# Substitutions in a nanobody against a bacterial Fe-S cluster protector protein

Target, a bacterial Fe-S cluster protector protein: MAEVTCARCEKVGPALDHLPMAGARGTLVRSRICVPCWELWVEESKLLINHHGIEVADPQQRKRLYPIMAEFLKLPEL

Starting nanobody, numbered sequentially along the chain: QVQLAESGGGLVQPGGSLRLSCSASGGFSNVFYAGWYRQAPGKQRELVASIGFNISGKTNYADSVKGRFTISRDNVEKRVYLEMNNLKPEDTAVYYCNALINWVEYWGQGTQVTVSS

Co-folded model of the target and the binder:
């Protein structure tokens, strides 16, 4: 199992075993974020989606989450 | 890894009805949306219907199917359905289930729907 020094929690932990998203954003997350912190983002994203009424199936609305994800995971914006 | 499986396709006469079903191995935990796309020979894949898994659960439909098709979800049986009524020859296509699960997009293998007399 591959490991990563997580950008969010700063601990060594298990890396994601697949790309969590398409493209460069997925590559960045897989290389920098541990599984537990990714799971925290999944839960946080559900709360944000419900609170702001985001229609995730719409790519324009989905992209509203990307800056928030970057801040939450302590990653640079793309 | 999640696998999506479609069922319910087949041959039907014009004016007929079909119900497509989509299941996910491991269930629909942490689904952000699911939907149905279709692709006829020589055409690009097009959205037919989608349903959000947020509180609003908003549905969207292609104009060509509005009033005839209904997308729904069943949280108990963990399935997504497409009810297709008043089918027309132009609805003939391979129908694909699609879902965004844990931020990963999955596609089924497709099920053939043929509307012909």
């Amino acid at each position: 199992m591959a490991e990563v020094t997580c950008a969010r929690c700063e601990k060594v932990g298990p890396a994601l075993d697949h790309l969590p998203m398409a493209g460069a954003r997925g590559t960045l997350v897989r290389s920098r974020i541990c599984v537990p912190c990714w799971e925290l983002w999944v839960e946080e994203s559900k709360l944000l989606i419900n609170h702001h009424g985001i229609e995730v199936a719409d790519p324009q609305q989905r992209k509203r989450l990307y800056p928030i994800m970057a801040e939450f995971l302590k990653l640079p914006e793309l | 890894q999640v696998q999506l499986a479609e069922s319910g396709g087949g041959l039907v006469q014009p004016g007929g009805s079909l119900r497509l079903s989509c299941s996910a191995s491991g269930g629909f935990s942490n689904v952000f949306y699911a939907g149905w796309y279709r692709q006829a020979p020589g055409k690009q894949r097009e959205l037919v219907a989608s349903i959000g898994f947020n509180i609003s659960g908003k549905t969207n439909y292609a104009d060509s199917v509005k009033g005839r098709f209904t997308i729904s979800r069943d949280n108990v049986e963990k399935r997504v359905y497409l009810e297709m009524n008043n089918l027309k020859p132009e609805d003939t296509a391979v129908y694909y289930c699609n879902a965004l699960i844990n931020w990963v997009e999955y596609w089924g293998q497709g099920t053939q729907v043929t509307v012909s007399s």

All structures and binding effects described here were computed and would need confirmation by experiment.

## F to E at position 32 and I to L at position 55

Changing F to E at position 32 and I to L at position 55 was predicted to weaken binding. In the starting nanobody, F32 of CDR1 lay against target K46, I49 and V56, while I55 of CDR2 touched target N50 and hydrogen-bonded to it through its own backbone. The variant had no reliable pose. A charge in place of the ring may have suited this largely nonpolar patch poorly, but the two effects could not be separated.

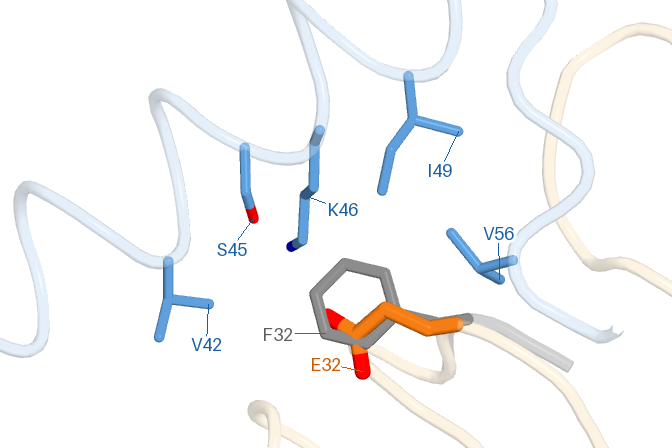
F to E at position 32 near target K46, I49 and V56, with the old side chain gray, the new one orange and target residues blue. Each close-up shows one of several predicted models, with close polar atoms joined by dashes; some don't hold up in repeat predictions, and the text doesn't count them.

## L to V at position 100

With L to V at position 100, the modelled association seemed to deteriorate. L100, in CDR3, had only grazed target V56, yet the shorter valine left the complex without a dependable placement. So small a contact did not explain the loss; leucine may have helped to shape the loop.

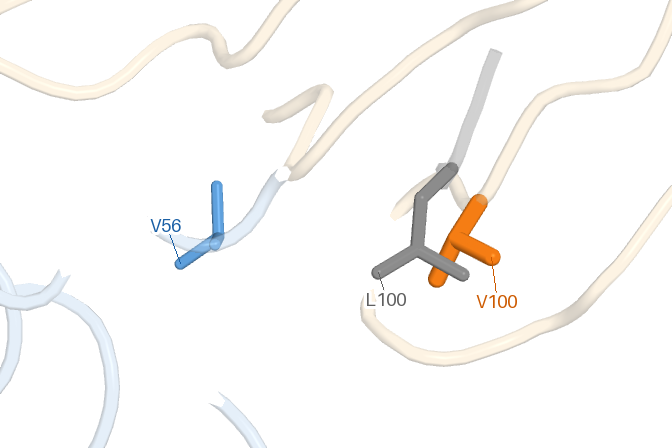
L to V at position 100, beside target V56.

## L to P at position 100 and N to G at position 102

Following L to P at position 100 and N to G at position 102, the nanobody was expected to bind more weakly. Both original CDR3 residues had made marginal contacts, L100 with target V56 and N102 with target P20, W38 and V42. No convincing pose emerged. Proline restricts a backbone and glycine loosens it, so either could have disturbed the loop.

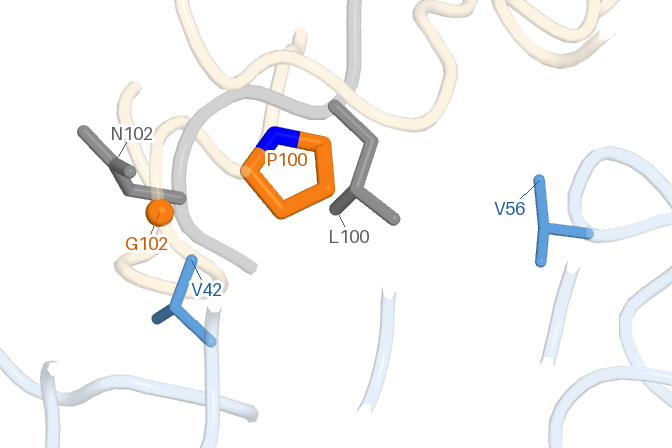
L to P at position 100 and N to G at position 102, with target V42 and V56.

## N to P at position 30 and Y to T at position 33

Replacing N with P at position 30 and Y with T at position 33 weakened predicted binding. In CDR1, N30 had touched target V42 and hydrogen-bonded to K46, while Y33 had rested against target V56, A57 and R62, hydrogen-bonding to the arginine. The variant could not be placed reliably. Proline lacks the amide and threonine lacks the ring's reach, so either may have contributed.

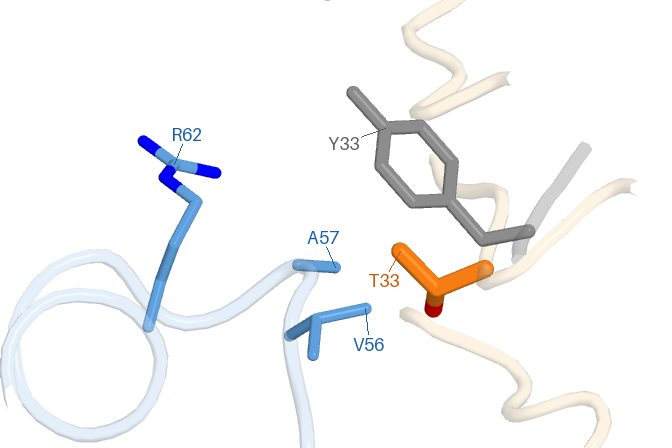
Y to T at position 33, with target V56, A57 and R62.

## N to E at position 30 and L to I at position 100

With N to E at position 30 and L to I at position 100, the computed association appeared to worsen. The pose became uncertain, leaving no evidence that glutamate could replace the hydrogen bond from binder N30 to target K46. Opposite charges might have attracted there, but isoleucine, branched near the backbone like the earlier valine, could have masked any benefit.

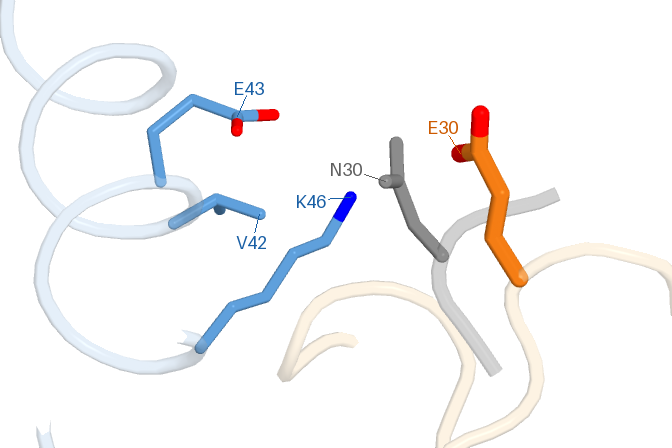
N to E at position 30, with target V42, E43 and K46.

## I to E at position 55

Following I to E at position 55, the nanobody was predicted to bind about as strongly as before. The glutamate kept both the contact and the backbone hydrogen bond with target N50, suggesting that neither required a hydrophobic side chain. Binder N54 and S56 lost their hydrogen bonds to the target's own E55, at little apparent cost. The starting nanobody remained the best design so far.

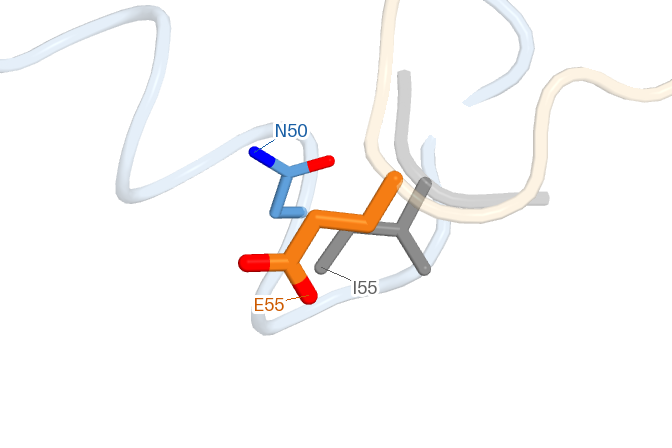
I to E at position 55, beside target N50.

## I to T at position 55 and W to R at position 103

Substituting T for I at position 55 and R for W at position 103 reduced predicted binding. W103 of CDR3 had sat among target M21, W38, W41, V56, R62 and L65, and had both touched and hydrogen-bonded to S45. The variant yielded no trustworthy pose. Putting a charge into this largely hydrophobic pocket was a plausible cause, although the threonine next to target N50 was not tested alone.

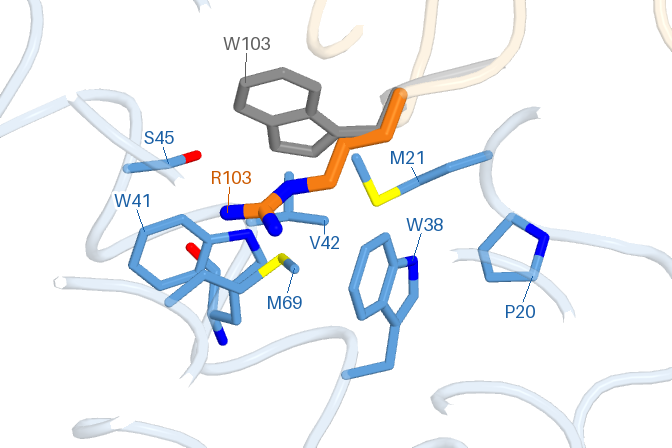
W to R at position 103, with the variant laid onto the earlier design's pose near target M21, W38, W41 and S45.

## S to R at position 29 and V to S at position 104

With S to R at position 29 and V to S at position 104, the modelled association seemed to improve. Neither residue at position 29, in CDR1, made a lasting target contact. In CDR3, V104 had simply leaned against target P20, whereas S104 hydrogen-bonded to the backbone of that loop residue, including through its own backbone. The exposed carbonyl may have suited a polar partner, though neither substitution was isolated. Both were carried forward in the best design so far.

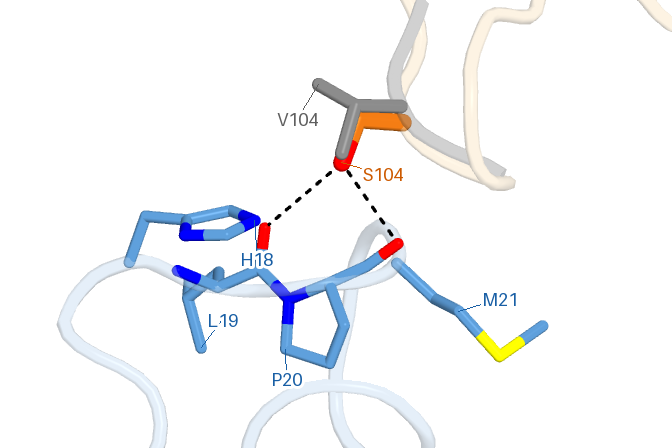
V to S at position 104, with target H18, L19, P20 and M21.

## I to G at position 55

Following I to G at position 55, the nanobody was expected to bind far more weakly. No credible pose remained in which to find the former contact and backbone hydrogen bond with target N50. Since glutamate had been tolerated, the likely problem was the absence of any side chain, which could have left CDR2 too flexible.

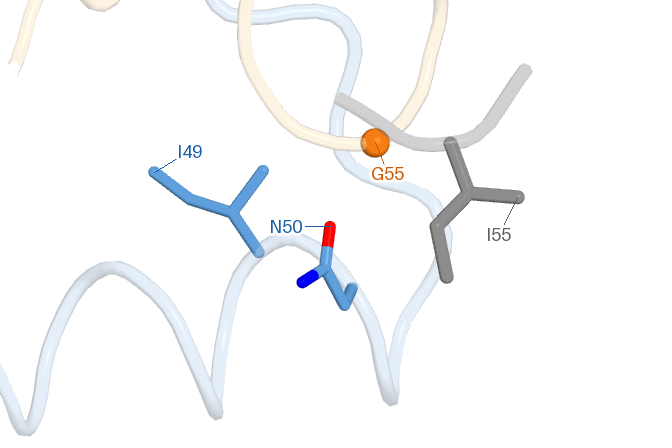
I to G at position 55, with target I49 and N50.

## N to M at position 102

Changing N to M at position 102 weakened predicted binding. The asparagine had only brushed target P20, W38 and V42, and with methionine the binding arrangement became unclear. The longer side chain may have been hard to accommodate between CDR3 and the target helix.

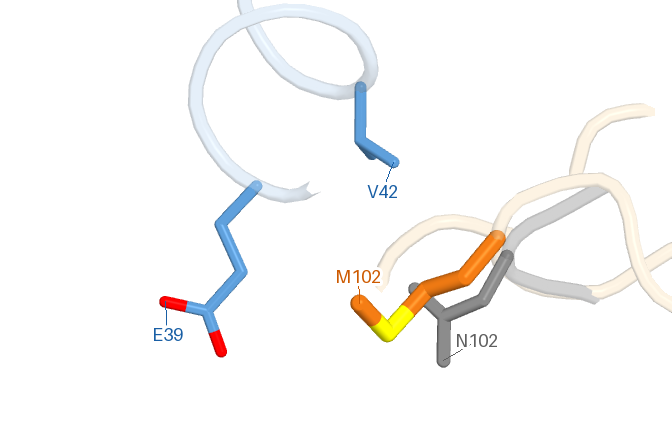
N to M at position 102, with target E39 and V42.

## W to V at position 103

With W to V at position 103, the computed association seemed to deteriorate sharply. The model offered no dependable pose. Valine is hydrophobic, but it was probably too small to fill the pocket around target W38, W41 and L65, and its side chain could not hydrogen-bond to S45.

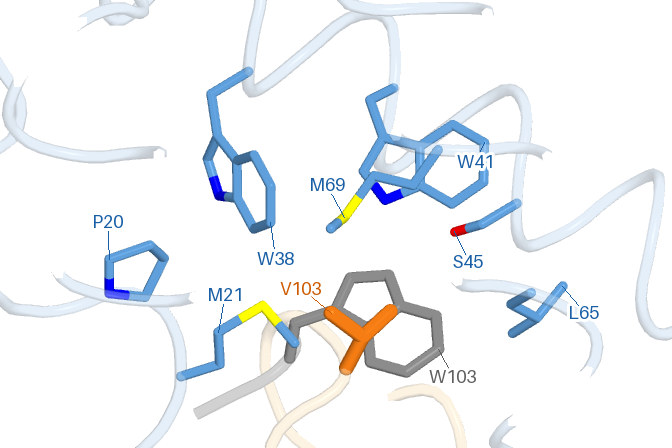
W to V at position 103, with target M21, W38, W41, S45 and L65.

## W to H at position 103

Following W to H at position 103, predicted binding was much weaker. Histidine retained an aromatic ring and a potential hydrogen-bond donor for target S45, yet its pose was also unresolved. Together with the valine result, this suggested that the pocket needed the broad nonpolar surface of the indole.

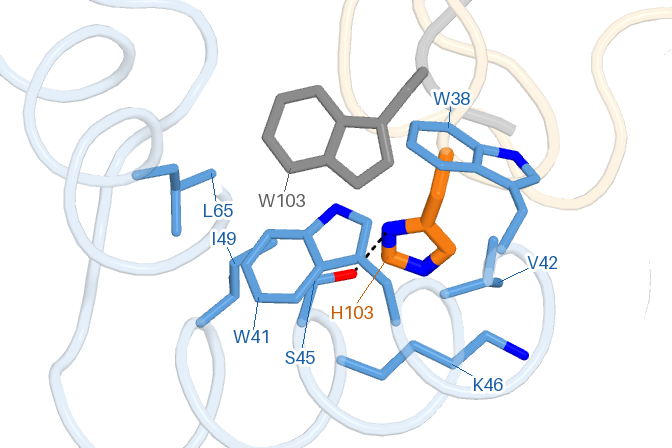
W to H at position 103, with target W38, W41, S45 and L65.

## N to A at position 102

Changing N to A at position 102 strengthened predicted binding. Alanine settled against target V42, which asparagine had hardly reached. Binder F32 gained contact with target S45, while Y33 no longer lay against target R62, nor W103 against V56. A methyl group may have fitted where methionine was too long, without the flexibility of the glycine tried earlier alongside proline. The substitution joined the best design so far.

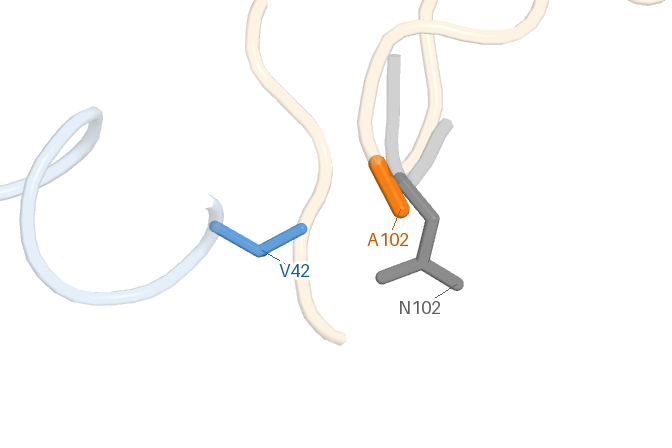
N to A at position 102, beside target V42.

## K to N at position 58 and S to K at position 104

With K to N at position 58 and S to K at position 104, the modelled association seemed to hold. In CDR2, N58 touched target E55 as lysine had. K104 lost serine's hydrogen bond to the target P20 backbone and only skimmed H18, L19 and P20. New hydrogen bonds from binder Q1 to target H18 and binder N60 to target E55 may have compensated. Neither substitution was kept.

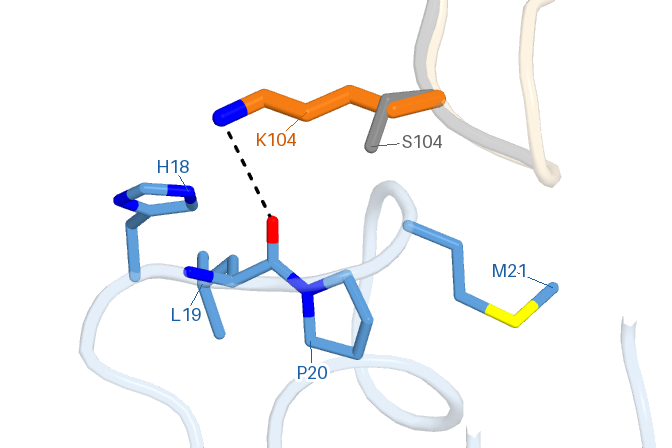
S to K at position 104, with target H18, L19, P20 and M21.

## K to R at position 58

Following K to R at position 58, the nanobody was expected to bind about as well as before. Arginine preserved the contact with target E55 and added a salt bridge, while binder R29 came close to the like charge of target K46. That repulsion, or the cost of stripping water from the new ion pair, may have offset any gain. Lysine was retained.

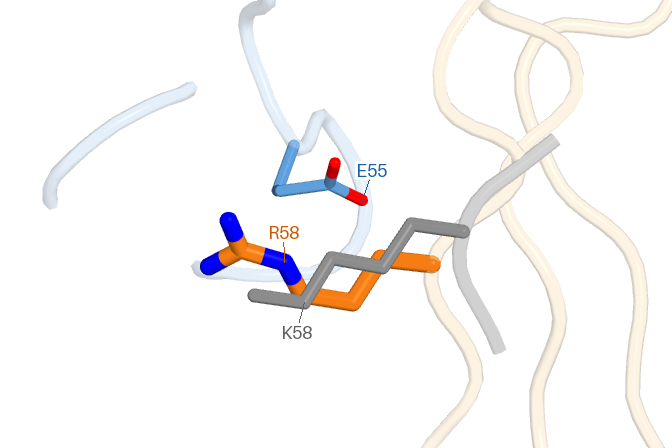
K to R at position 58, beside target E55.

## V to A at position 31

Replacing V with A at position 31 strengthened predicted binding. Neither side chain at this CDR1 position touched the target consistently. Binder R29, however, formed a salt bridge with target E43, despite also approaching K46. The effect was presumably indirect, with the smaller residue allowing the loop to sit differently. Alanine became part of the best design so far.

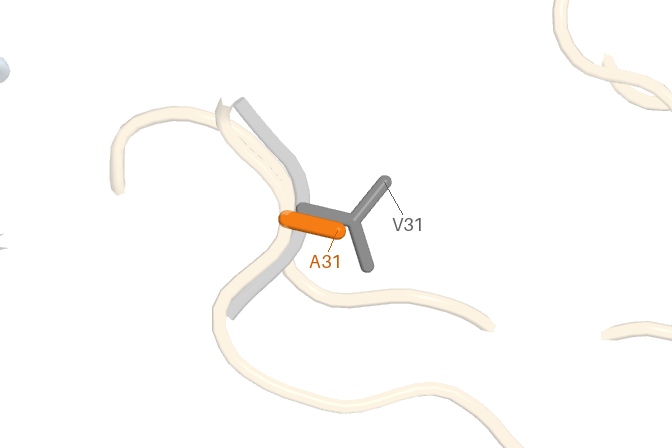
V to A at position 31, with no target residue close enough to be drawn.

## R to N at position 29 and F to Y at position 32

With R to N at position 29 and F to Y at position 32, the computed association appeared to decline. R29 had formed a salt bridge with target E43 and a backbone hydrogen bond to K46, whereas N29 merely grazed K46. Y32 kept phenylalanine's contacts with target I49 and V56 and hydrogen-bonded to S45, but binder N54 lost its contact and hydrogen bond with target G53. The lost interactions may have outweighed the new bond, though neither substitution could be blamed alone. Both were discarded.

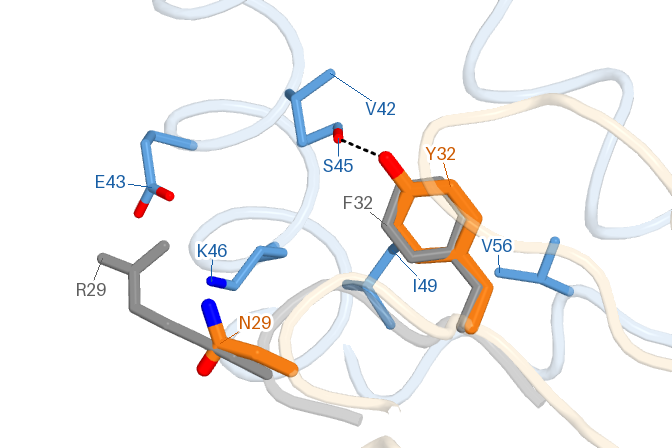
R to N at position 29 and F to Y at position 32, with target E43, S45, K46, I49 and V56.

## What the predictions favored

The best design overall carried S to R at position 29, V to A at position 31, N to A at position 102 and V to S at position 104. It was predicted to bind far better than the starting nanobody, with moderate confidence in the modelled interface.

Final nanobody: QVQLAESGGGLVQPGGSLRLSCSASGGFRNAFYAGWYRQAPGKQRELVASIGFNISGKTNYADSVKGRFTISRDNVEKRVYLEMNNLKPEDTAVYYCNALIAWSEYWGQGTQVTVSS

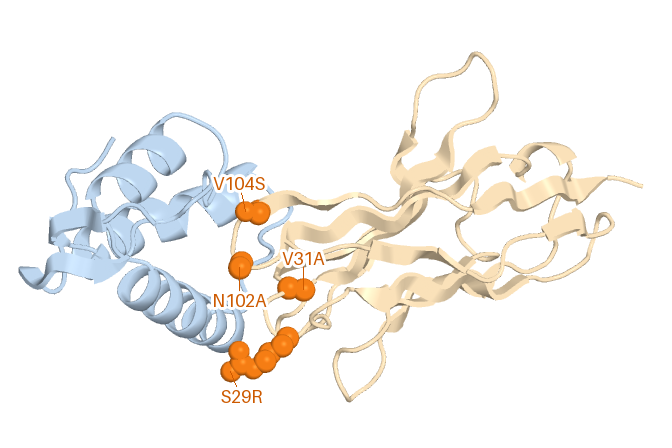
The whole final complex, with the target pale blue, the binder pale orange and side chains that differ from the start shown as orange spheres.

Above all, the predictions favored tryptophan at binder position 103, filling the pocket formed by target M21, W38, W41, R62, L65, Y66 and M69 and hydrogen-bonding to S45. Beside it, they favored a small alanine at 102 against target V42 and leucine at 100. Serine at 104 suited the target P20 backbone, although lysine was tolerated in one combination.

In CDR1, the preferred arrangement had the rings of F32 and Y33 covering target I49, V56 and A57, N30 hydrogen-bonding to target K46, and R29 paired with target E43, apparently helped by alanine at 31. Apart from position 31, this evidence came from paired substitutions. In CDR2, N54 bonded to the backbone of target G53 and I54, and position 55 held target N50 through its backbone with either isoleucine or glutamate. Additional polar bonds to target E55 brought no clear predicted gain.

The clearest things to avoid were smaller residues at binder position 103 and glycine at 55, followed by a long methionine at 102 and valine at 100.